# Side-chain replacements in a nanobody against an EVE domain-containing protein

How can a binder hold a surface made largely of loops, where charged side chains sit among small hydrophobic groups and exposed backbone? Polar groups that give up water need new partners, while nonpolar groups need a close fit. A nanobody of 121 residues faces this problem on its target, an EVE domain-containing protein.

Target sequence: MPYLLKTEPDVYSIDDLERDRETIWDGVGNPQAVGYLARMPIGEMLVIYHTSGEKRATGLAKCVAVNAENPKVPEVRIRFVKKLKTPRTLAGMKEMKLFAESPLVRQGRLGVVPLTAAQYEWIAGQ

Starting nanobody sequence: QVQLVETGGGLVQPGGSLRLSCTASGFTSNFKIMNWVRQAPGKGLEWLSGIKVKDGTPYYADSVKGRFTISRDNAKNTLYLQMNSLQPDDTAVYFCARGMLIFGPVEFAYWGQGTQVTVSS

All structures and binding changes described here are computed, with none measured in the lab. Target residues are always marked as such, and all others belong to the binder.

The starting design uses all three binding loops. In CDR1, Phe31 rests against target Asp26 and Gly27. In CDR2, Lys54 forms a salt bridge with target Asp20, and in CDR3, Tyr110 meets target Val73. Each variant is made from the best design so far, called the parent sequence, and compared with it.

## Serine in place of Asn30 and leucine in place of Phe103

If these replacements go in together, does predicted binding go down? Yes, it drops, and the starting design remains the parent sequence.

Asn30 in CDR1 only grazes target Asp26, while Phe103 in CDR3 lies against target Arg109. Leucine lacks the flat ring that can stack on arginine, but the variant has no reliable modelled placement, and neither replacement can be singled out.

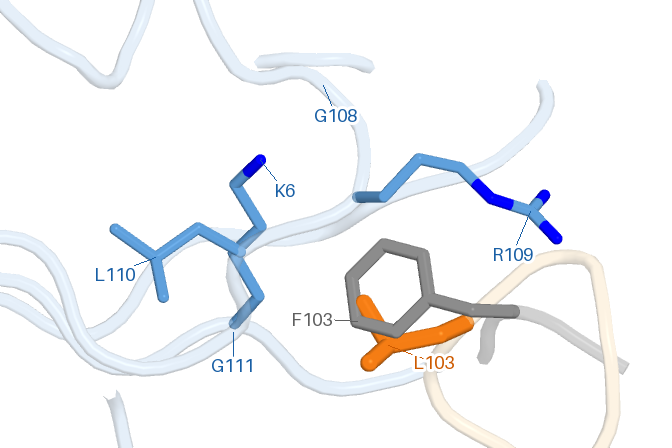
Leucine (orange) in place of Phe103 (gray), with target residues in blue, including Lys6, Gly108 and Arg109. Here and below, any dashes link polar atoms that lie close in one sampled model; a bond that most other predictions lack is treated as absent in the text.

## Tryptophan in place of Phe31 and serine in place of Phe108

How does this variant compare with the parent sequence? It is predicted to underperform and is set aside.

Tryptophan enlarges the CDR1 ring that covers target Asp26 and Gly27, while serine removes a CDR3 ring that brushes target Gly29. Crowding or lost support within the loop could be responsible, but the new complex is too uncertain to tell.

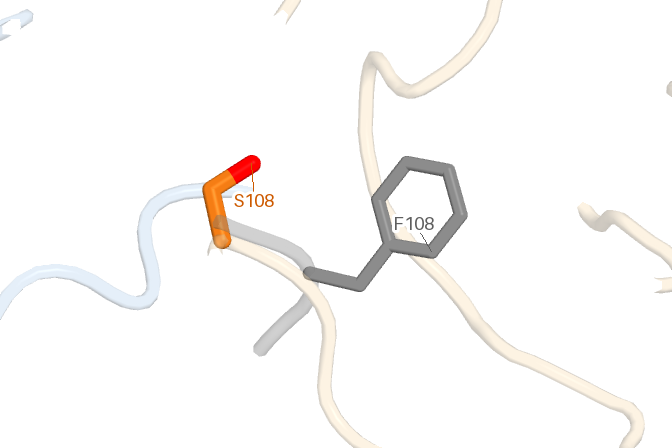
Serine in place of Phe108, with the variant laid onto the earlier pose and no target residue near enough to draw.

## Glycine in place of Lys32

Does the variant with glycine at this CDR1 position lose predicted affinity? Yes, computed affinity is lost, so lysine stays.

Lys32 lies against target Tyr12 and hydrogen-bonds to target Thr23 and the backbone of target Ile24. Its long hydrocarbon stem and charged tip appear well suited to this mixed patch. Glycine offers neither, and the variant finds no convincing position on the target.

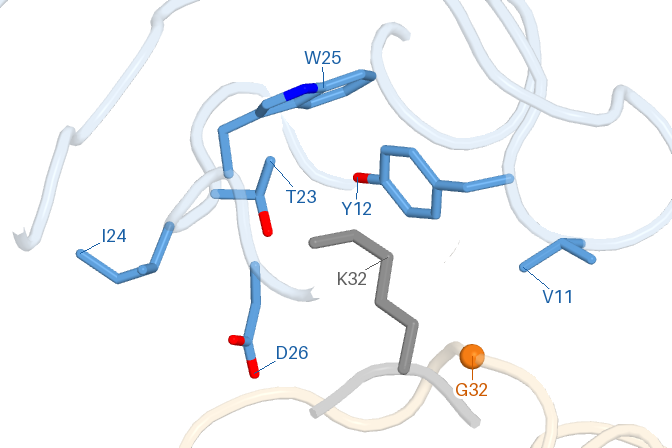
Glycine in place of Lys32, near target Tyr12, Thr23, Ile24 and Asp26.

## Valine in place of Pro105

Would valine at this CDR3 position help or hurt the interaction? It is predicted to help greatly, and this variant becomes the parent sequence.

Proline has no consistent target contact, whereas valine nestles against target Arg109. Elsewhere, Lys52 gains a hydrogen bond to the backbone of target Asp10, and Ala109 gains a backbone-to-backbone bond with target Gly27. Removing proline's rigid ring may let the loop settle more closely, so the benefit could extend beyond valine's own contact.

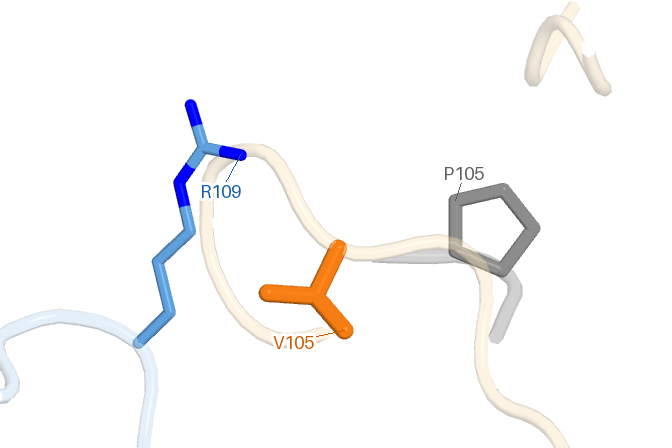
Valine in place of Pro105 beside target Arg109, with the old binder laid onto the new pose.

## Leucine in place of Phe108

Would leucine here in CDR3 strengthen the binder's modelled grip? No, the predicted grip weakens, and phenylalanine is retained.

Both side chains only skim target Gly27 and Gly29. However, Glu107 loses its hydrogen bond to target Asn30 and Ala109 loses its backbone bond to target Gly27, although Lys32 gains a salt bridge with target Asp26. The ring may therefore matter mainly by holding its neighbours in position.

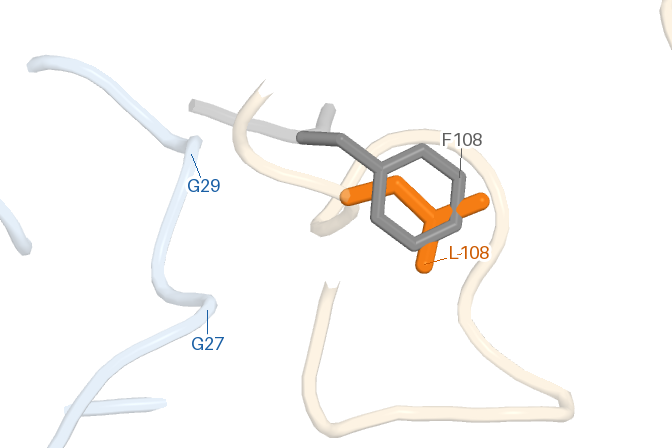
Leucine in place of Phe108, beside target Gly27 and Gly29.

## Isoleucine in place of Phe31 and arginine in place of Lys52

If both replacements are introduced, does computed binding go down? Yes, it drops sharply, and the pair is discarded.

Isoleucine fails to keep the ring's contact with target Asp26 and Gly27. In CDR2, arginine preserves lysine's hydrogen bond to the backbone of target Asp10 and its packing against target Val11, and adds packing against that aspartate.

Ser29 loses its hydrogen bond to target Asp26 and Met100 its backbone bond to target Gly27, while Arg98 gains a salt bridge with target Asp26. The losses cluster where the ring sat, suggesting that isoleucine is the costlier replacement.

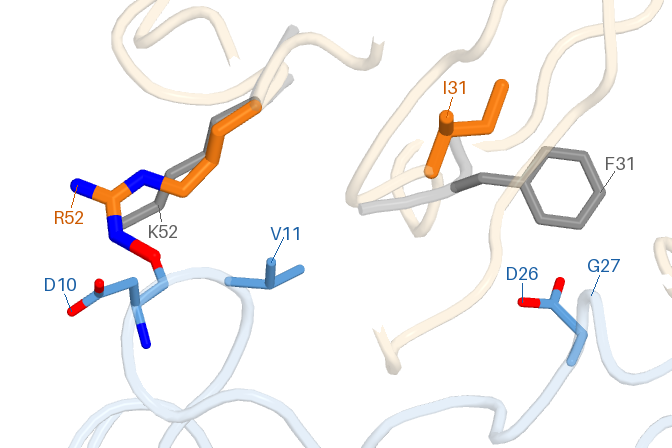
Arginine in place of Lys52 and isoleucine in place of Phe31, with target Asp10, Val11, Asp26 and Gly27.

## Tyrosine in place of Phe31 and phenylalanine in place of Leu101

How do these two aromatic replacements fare against the parent sequence? The variant is expected to underperform, so neither is kept.

Tyr31 meets target Tyr12 instead of target Asp26 and Gly27, perhaps because its hydroxyl needs different surroundings. In CDR3, Phe101 presses against target Glu8, which leucine scarcely reaches, but neighbouring Met100 loses its backbone bond to target Gly27. The added packing apparently fails to repay these losses.

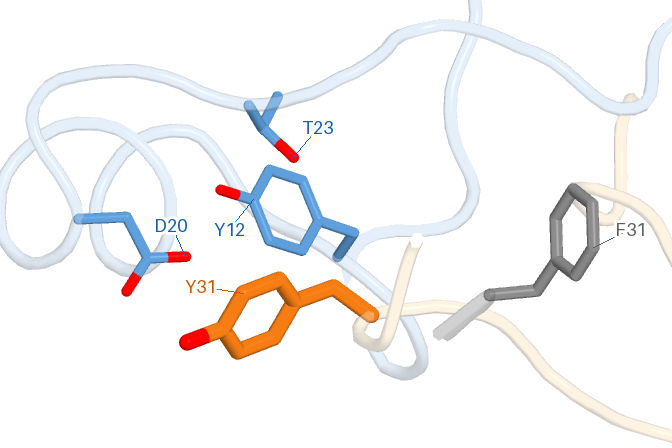
Tyrosine in place of Phe31, with target Tyr12, Asp20 and Thr23 and the old binder laid onto the new pose.

## Isoleucine in place of Glu107

Does this CDR3 variant lose modelled affinity? Yes, the predicted loss is large, and glutamate stays.

Glu107 pairs its backbone with that of target Gly29, and both rests against and hydrogen-bonds to target Asn30. Isoleucine's side chain cannot form hydrogen bonds, and its branching near the main chain might disturb the backbone pairing. No dependable bound structure emerges to confirm this.

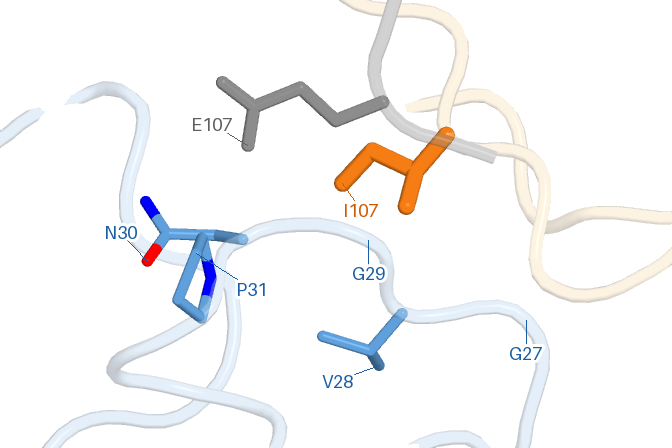
Isoleucine in place of Glu107, near target Val28, Gly29, Asn30 and Pro31.

## Isoleucine in place of Phe31 and arginine in place of Met100

Would this pair help or hurt the interaction? It is predicted to hurt badly, leaving the parent sequence unchanged.

Met100 in CDR3 lies against target Trp25 and shares a backbone hydrogen bond with target Gly27, which Phe31 also covers. Removing a ring and adding a charge may disrupt this shared patch, but the variant's placement is unresolved and the two effects cannot be separated.

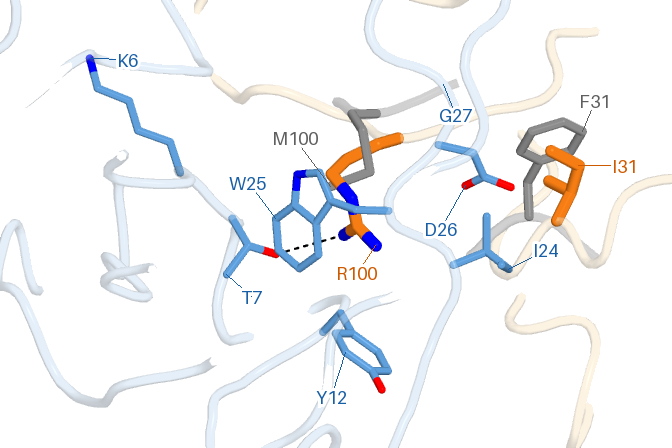
Arginine in place of Met100 and isoleucine in place of Phe31, near target Lys6, Trp25, Asp26 and Gly27.

## Aspartate in place of Gly56 and glycine in place of Phe103

Would these replacements strengthen the modelled grip? Yes, predicted binding strengthens, and both enter the parent sequence.

Position 56 in CDR2 has no lasting target contact before or after. Phe103 by now only grazes target Arg109, as does glycine. Elsewhere, Ser29 gains packing against target Ile24, and Met100 trades its contacts with target Trp25 and Gly27 for packing against target Thr7 and Glu8. The interface seems to readjust, but the contacts do not show which replacement helps.

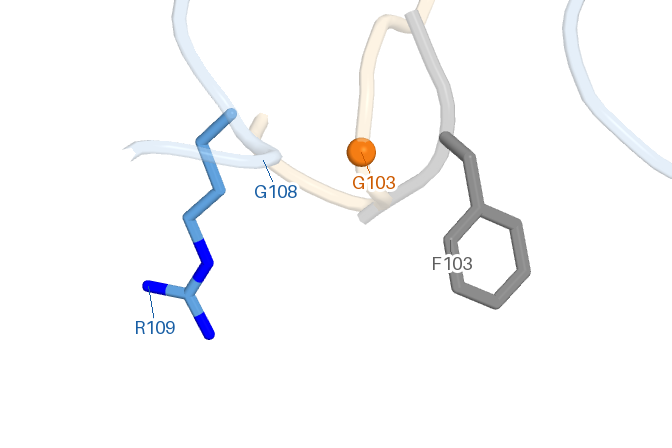
Glycine in place of Phe103, beside target Gly108 and Arg109.

## Leucine in place of Tyr110

If leucine takes this CDR3 position, does predicted binding go down? Yes, it falls, so tyrosine remains.

Tyrosine reaches target Val73, while the shorter leucine finds no regular partner, suggesting that hydrophobicity without reach is insufficient. Ser29 also loses its contacts with target Ile24 and Asp26. New packing of Asn30 against target Ile24 and Ile102 against target Arg109 apparently does not compensate.

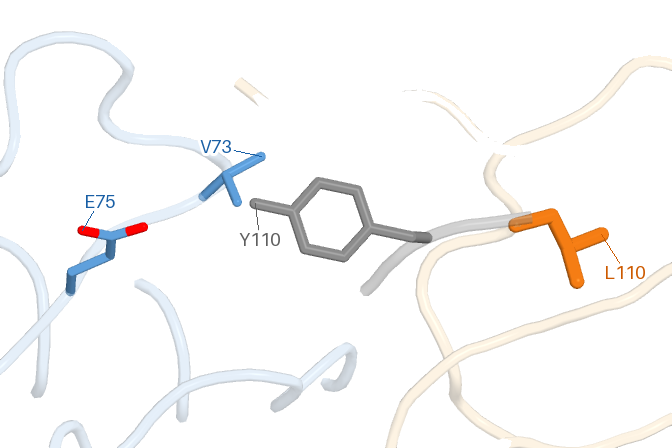
Leucine in place of Tyr110, with target Val73 and Glu75.

## Aspartate in place of Val105 and methionine in place of Ala109

How does this double CDR3 variant compare with the parent sequence? It probably underperforms, according to the prediction, and is not carried forward.

Aspartate keeps valine's packing against target Arg109 and adds a salt bridge, while the backbone of Gly103 gains a hydrogen bond to the same arginine. Methionine reaches target Val28 and Val73 but gives up alanine's packing and backbone bond with target Gly27. Its bulk may push the backbones apart, or stripping water from aspartate may cost more than the salt bridge returns.

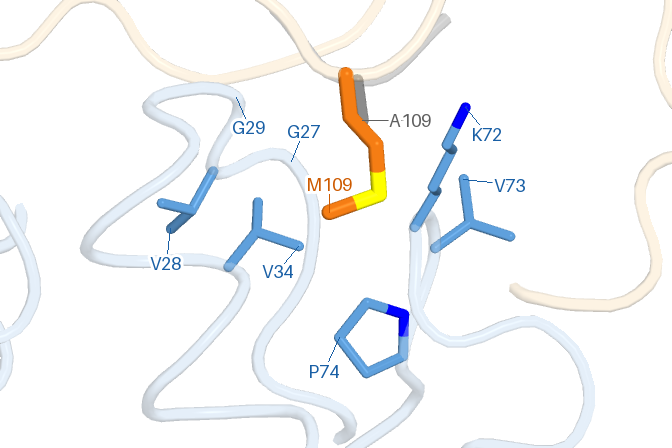
Methionine in place of Ala109, near target Gly27, Val28 and Val73.

## Tryptophan in place of Leu101

Does the variant with tryptophan here lose predicted affinity? Yes, computed affinity falls steeply, and leucine is kept.

Leu101 in CDR3 makes only glancing contact with target Glu8, so lost contacts alone hardly explain the result. The large double ring may crowd the interface or reshape the loop, though the variant cannot be placed reliably.

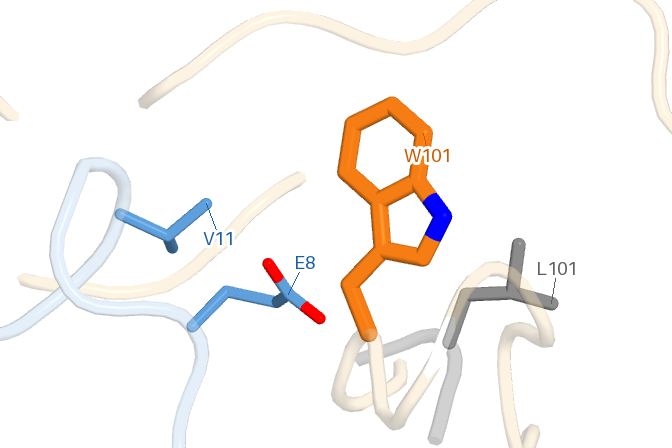
Tryptophan in place of Leu101, beside target Glu8 and Val11.

## Proline in place of Ile102 and lysine in place of Tyr110

Would these CDR3 replacements help or hurt the interaction? They are expected to hurt severely, and both are dropped.

Ile102 rests against target Lys6 and Tyr110 against target Val73, whereas the variant has no well-defined bound arrangement. Proline restricts the backbone and removes its amide hydrogen, and lysine brings charge to a nonpolar contact. Either could contribute.

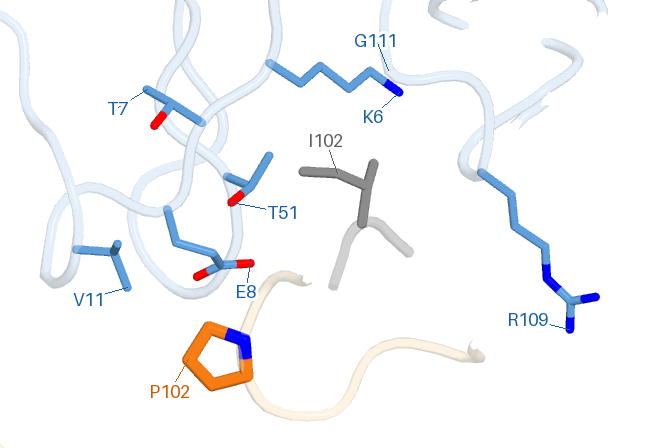
Proline in place of Ile102, with the variant laid onto the earlier pose near target Lys6, Thr7, Glu8 and Arg109.

## Arginine in place of Lys52 and threonine in place of Val53

Would this CDR2 pair strengthen the modelled grip? Yes, predicted binding improves, and the variant becomes the parent sequence.

Like lysine, arginine hydrogen-bonds to the backbone of target Asp10 and lies against target Val11. Neither residue at position 53 engages the target consistently. Phe31 gains packing against target Gly27 and Lys32 against target Thr23, while Ser29 leaves target Ile24.

The benefit may be indirect and cannot be assigned to either replacement. It does support the inference that isoleucine at position 31 is the liability in the earlier variant containing Arg52.

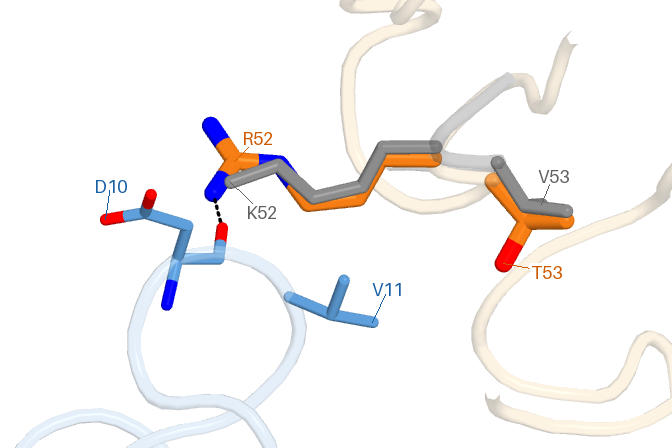
Arginine in place of Lys52 and threonine in place of Val53, with target Asp10 and Val11.

## Isoleucine in place of Phe31 and glycine in place of Lys32

If both CDR1 replacements go in, does computed binding go down? Yes, it drops greatly, and the parent sequence stands.

Phe31 covers target Asp26 and Gly27. Lys32 contacts target Tyr12, Thr23 and Ile24 and forms a salt bridge with target Asp26. Replacing both probably removes much of this loop's hold, and no trustworthy complex is predicted.

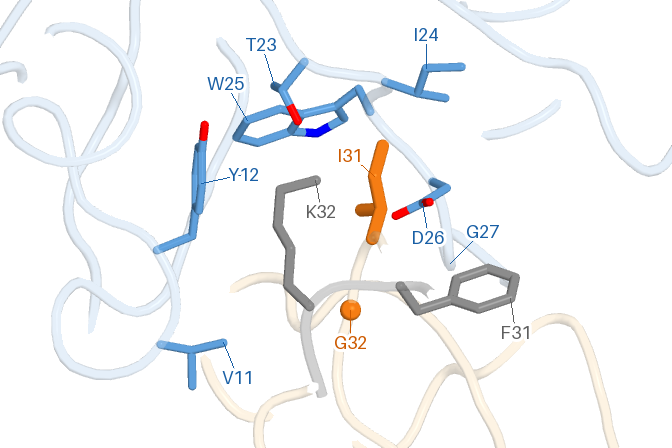
Isoleucine in place of Phe31 and glycine in place of Lys32, with the variant laid onto the earlier pose near target Tyr12, Thr23, Asp26 and Gly27.

## The best design and what this target wants

The best design carries arginine in place of Lys52, threonine in place of Val53, aspartate in place of Gly56, glycine in place of Phe103 and valine in place of Pro105. It is predicted to bind far better than the start, with a confidently modelled interface.

Final nanobody sequence: QVQLVETGGGLVQPGGSLRLSCTASGFTSNFKIMNWVRQAPGKGLEWLSGIRTKDDTPYYADSVKGRFTISRDNAKNTLYLQMNSLQPDDTAVYFCARGMLIGGVVEFAYWGQGTQVTVSS

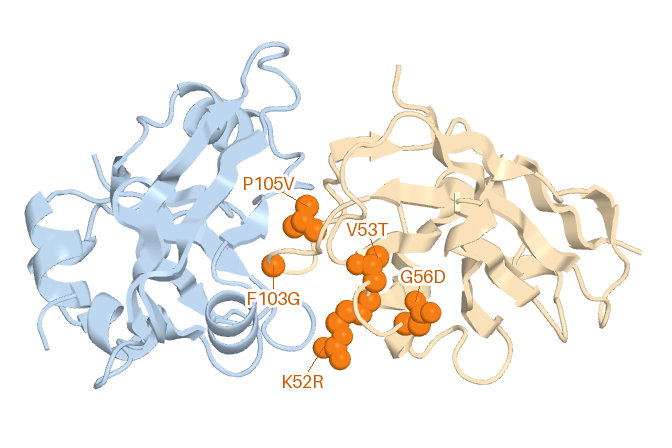
The whole final complex, with the target pale blue, the binder pale orange and side chains that differ from the start as orange spheres.

In CDR1, the predictions favor phenylalanine at position 31, over target Asp26 and Gly27, and a long, positive lysine at 32 that combines packing with polar bonds. In CDR2, they favor Arg52, accompanied by Thr53, against target Asp10 and Val11. Ser29, Ile33, Lys54 and Tyr59 add contacts that no replacement tests, with Lys54 now pairing with target Asp16 but close to the like charge of target Arg19.

In CDR3, the predictions favor nonpolar packing from Met100, Ile102 and Val105, and a tyrosine at 110 that reaches target Val73. Polar Glu107 and small Ala109 pair their backbones with target Gly29 and Gly27. Leu101 and Phe108 appear worth keeping despite little direct contact, and Gly103 is favored together with Asp56.

The predictions argue against proline at 105, glycine at 32, tryptophan at 101, isoleucine at 107 and leucine at 108 or 110. Every variant replacing Phe31 also fares worse, though each carries a second replacement. Overall, they favor preserving close packing and hydrogen bonds along the target loop from Asp26 to Asn30 over adding a salt bridge at their expense.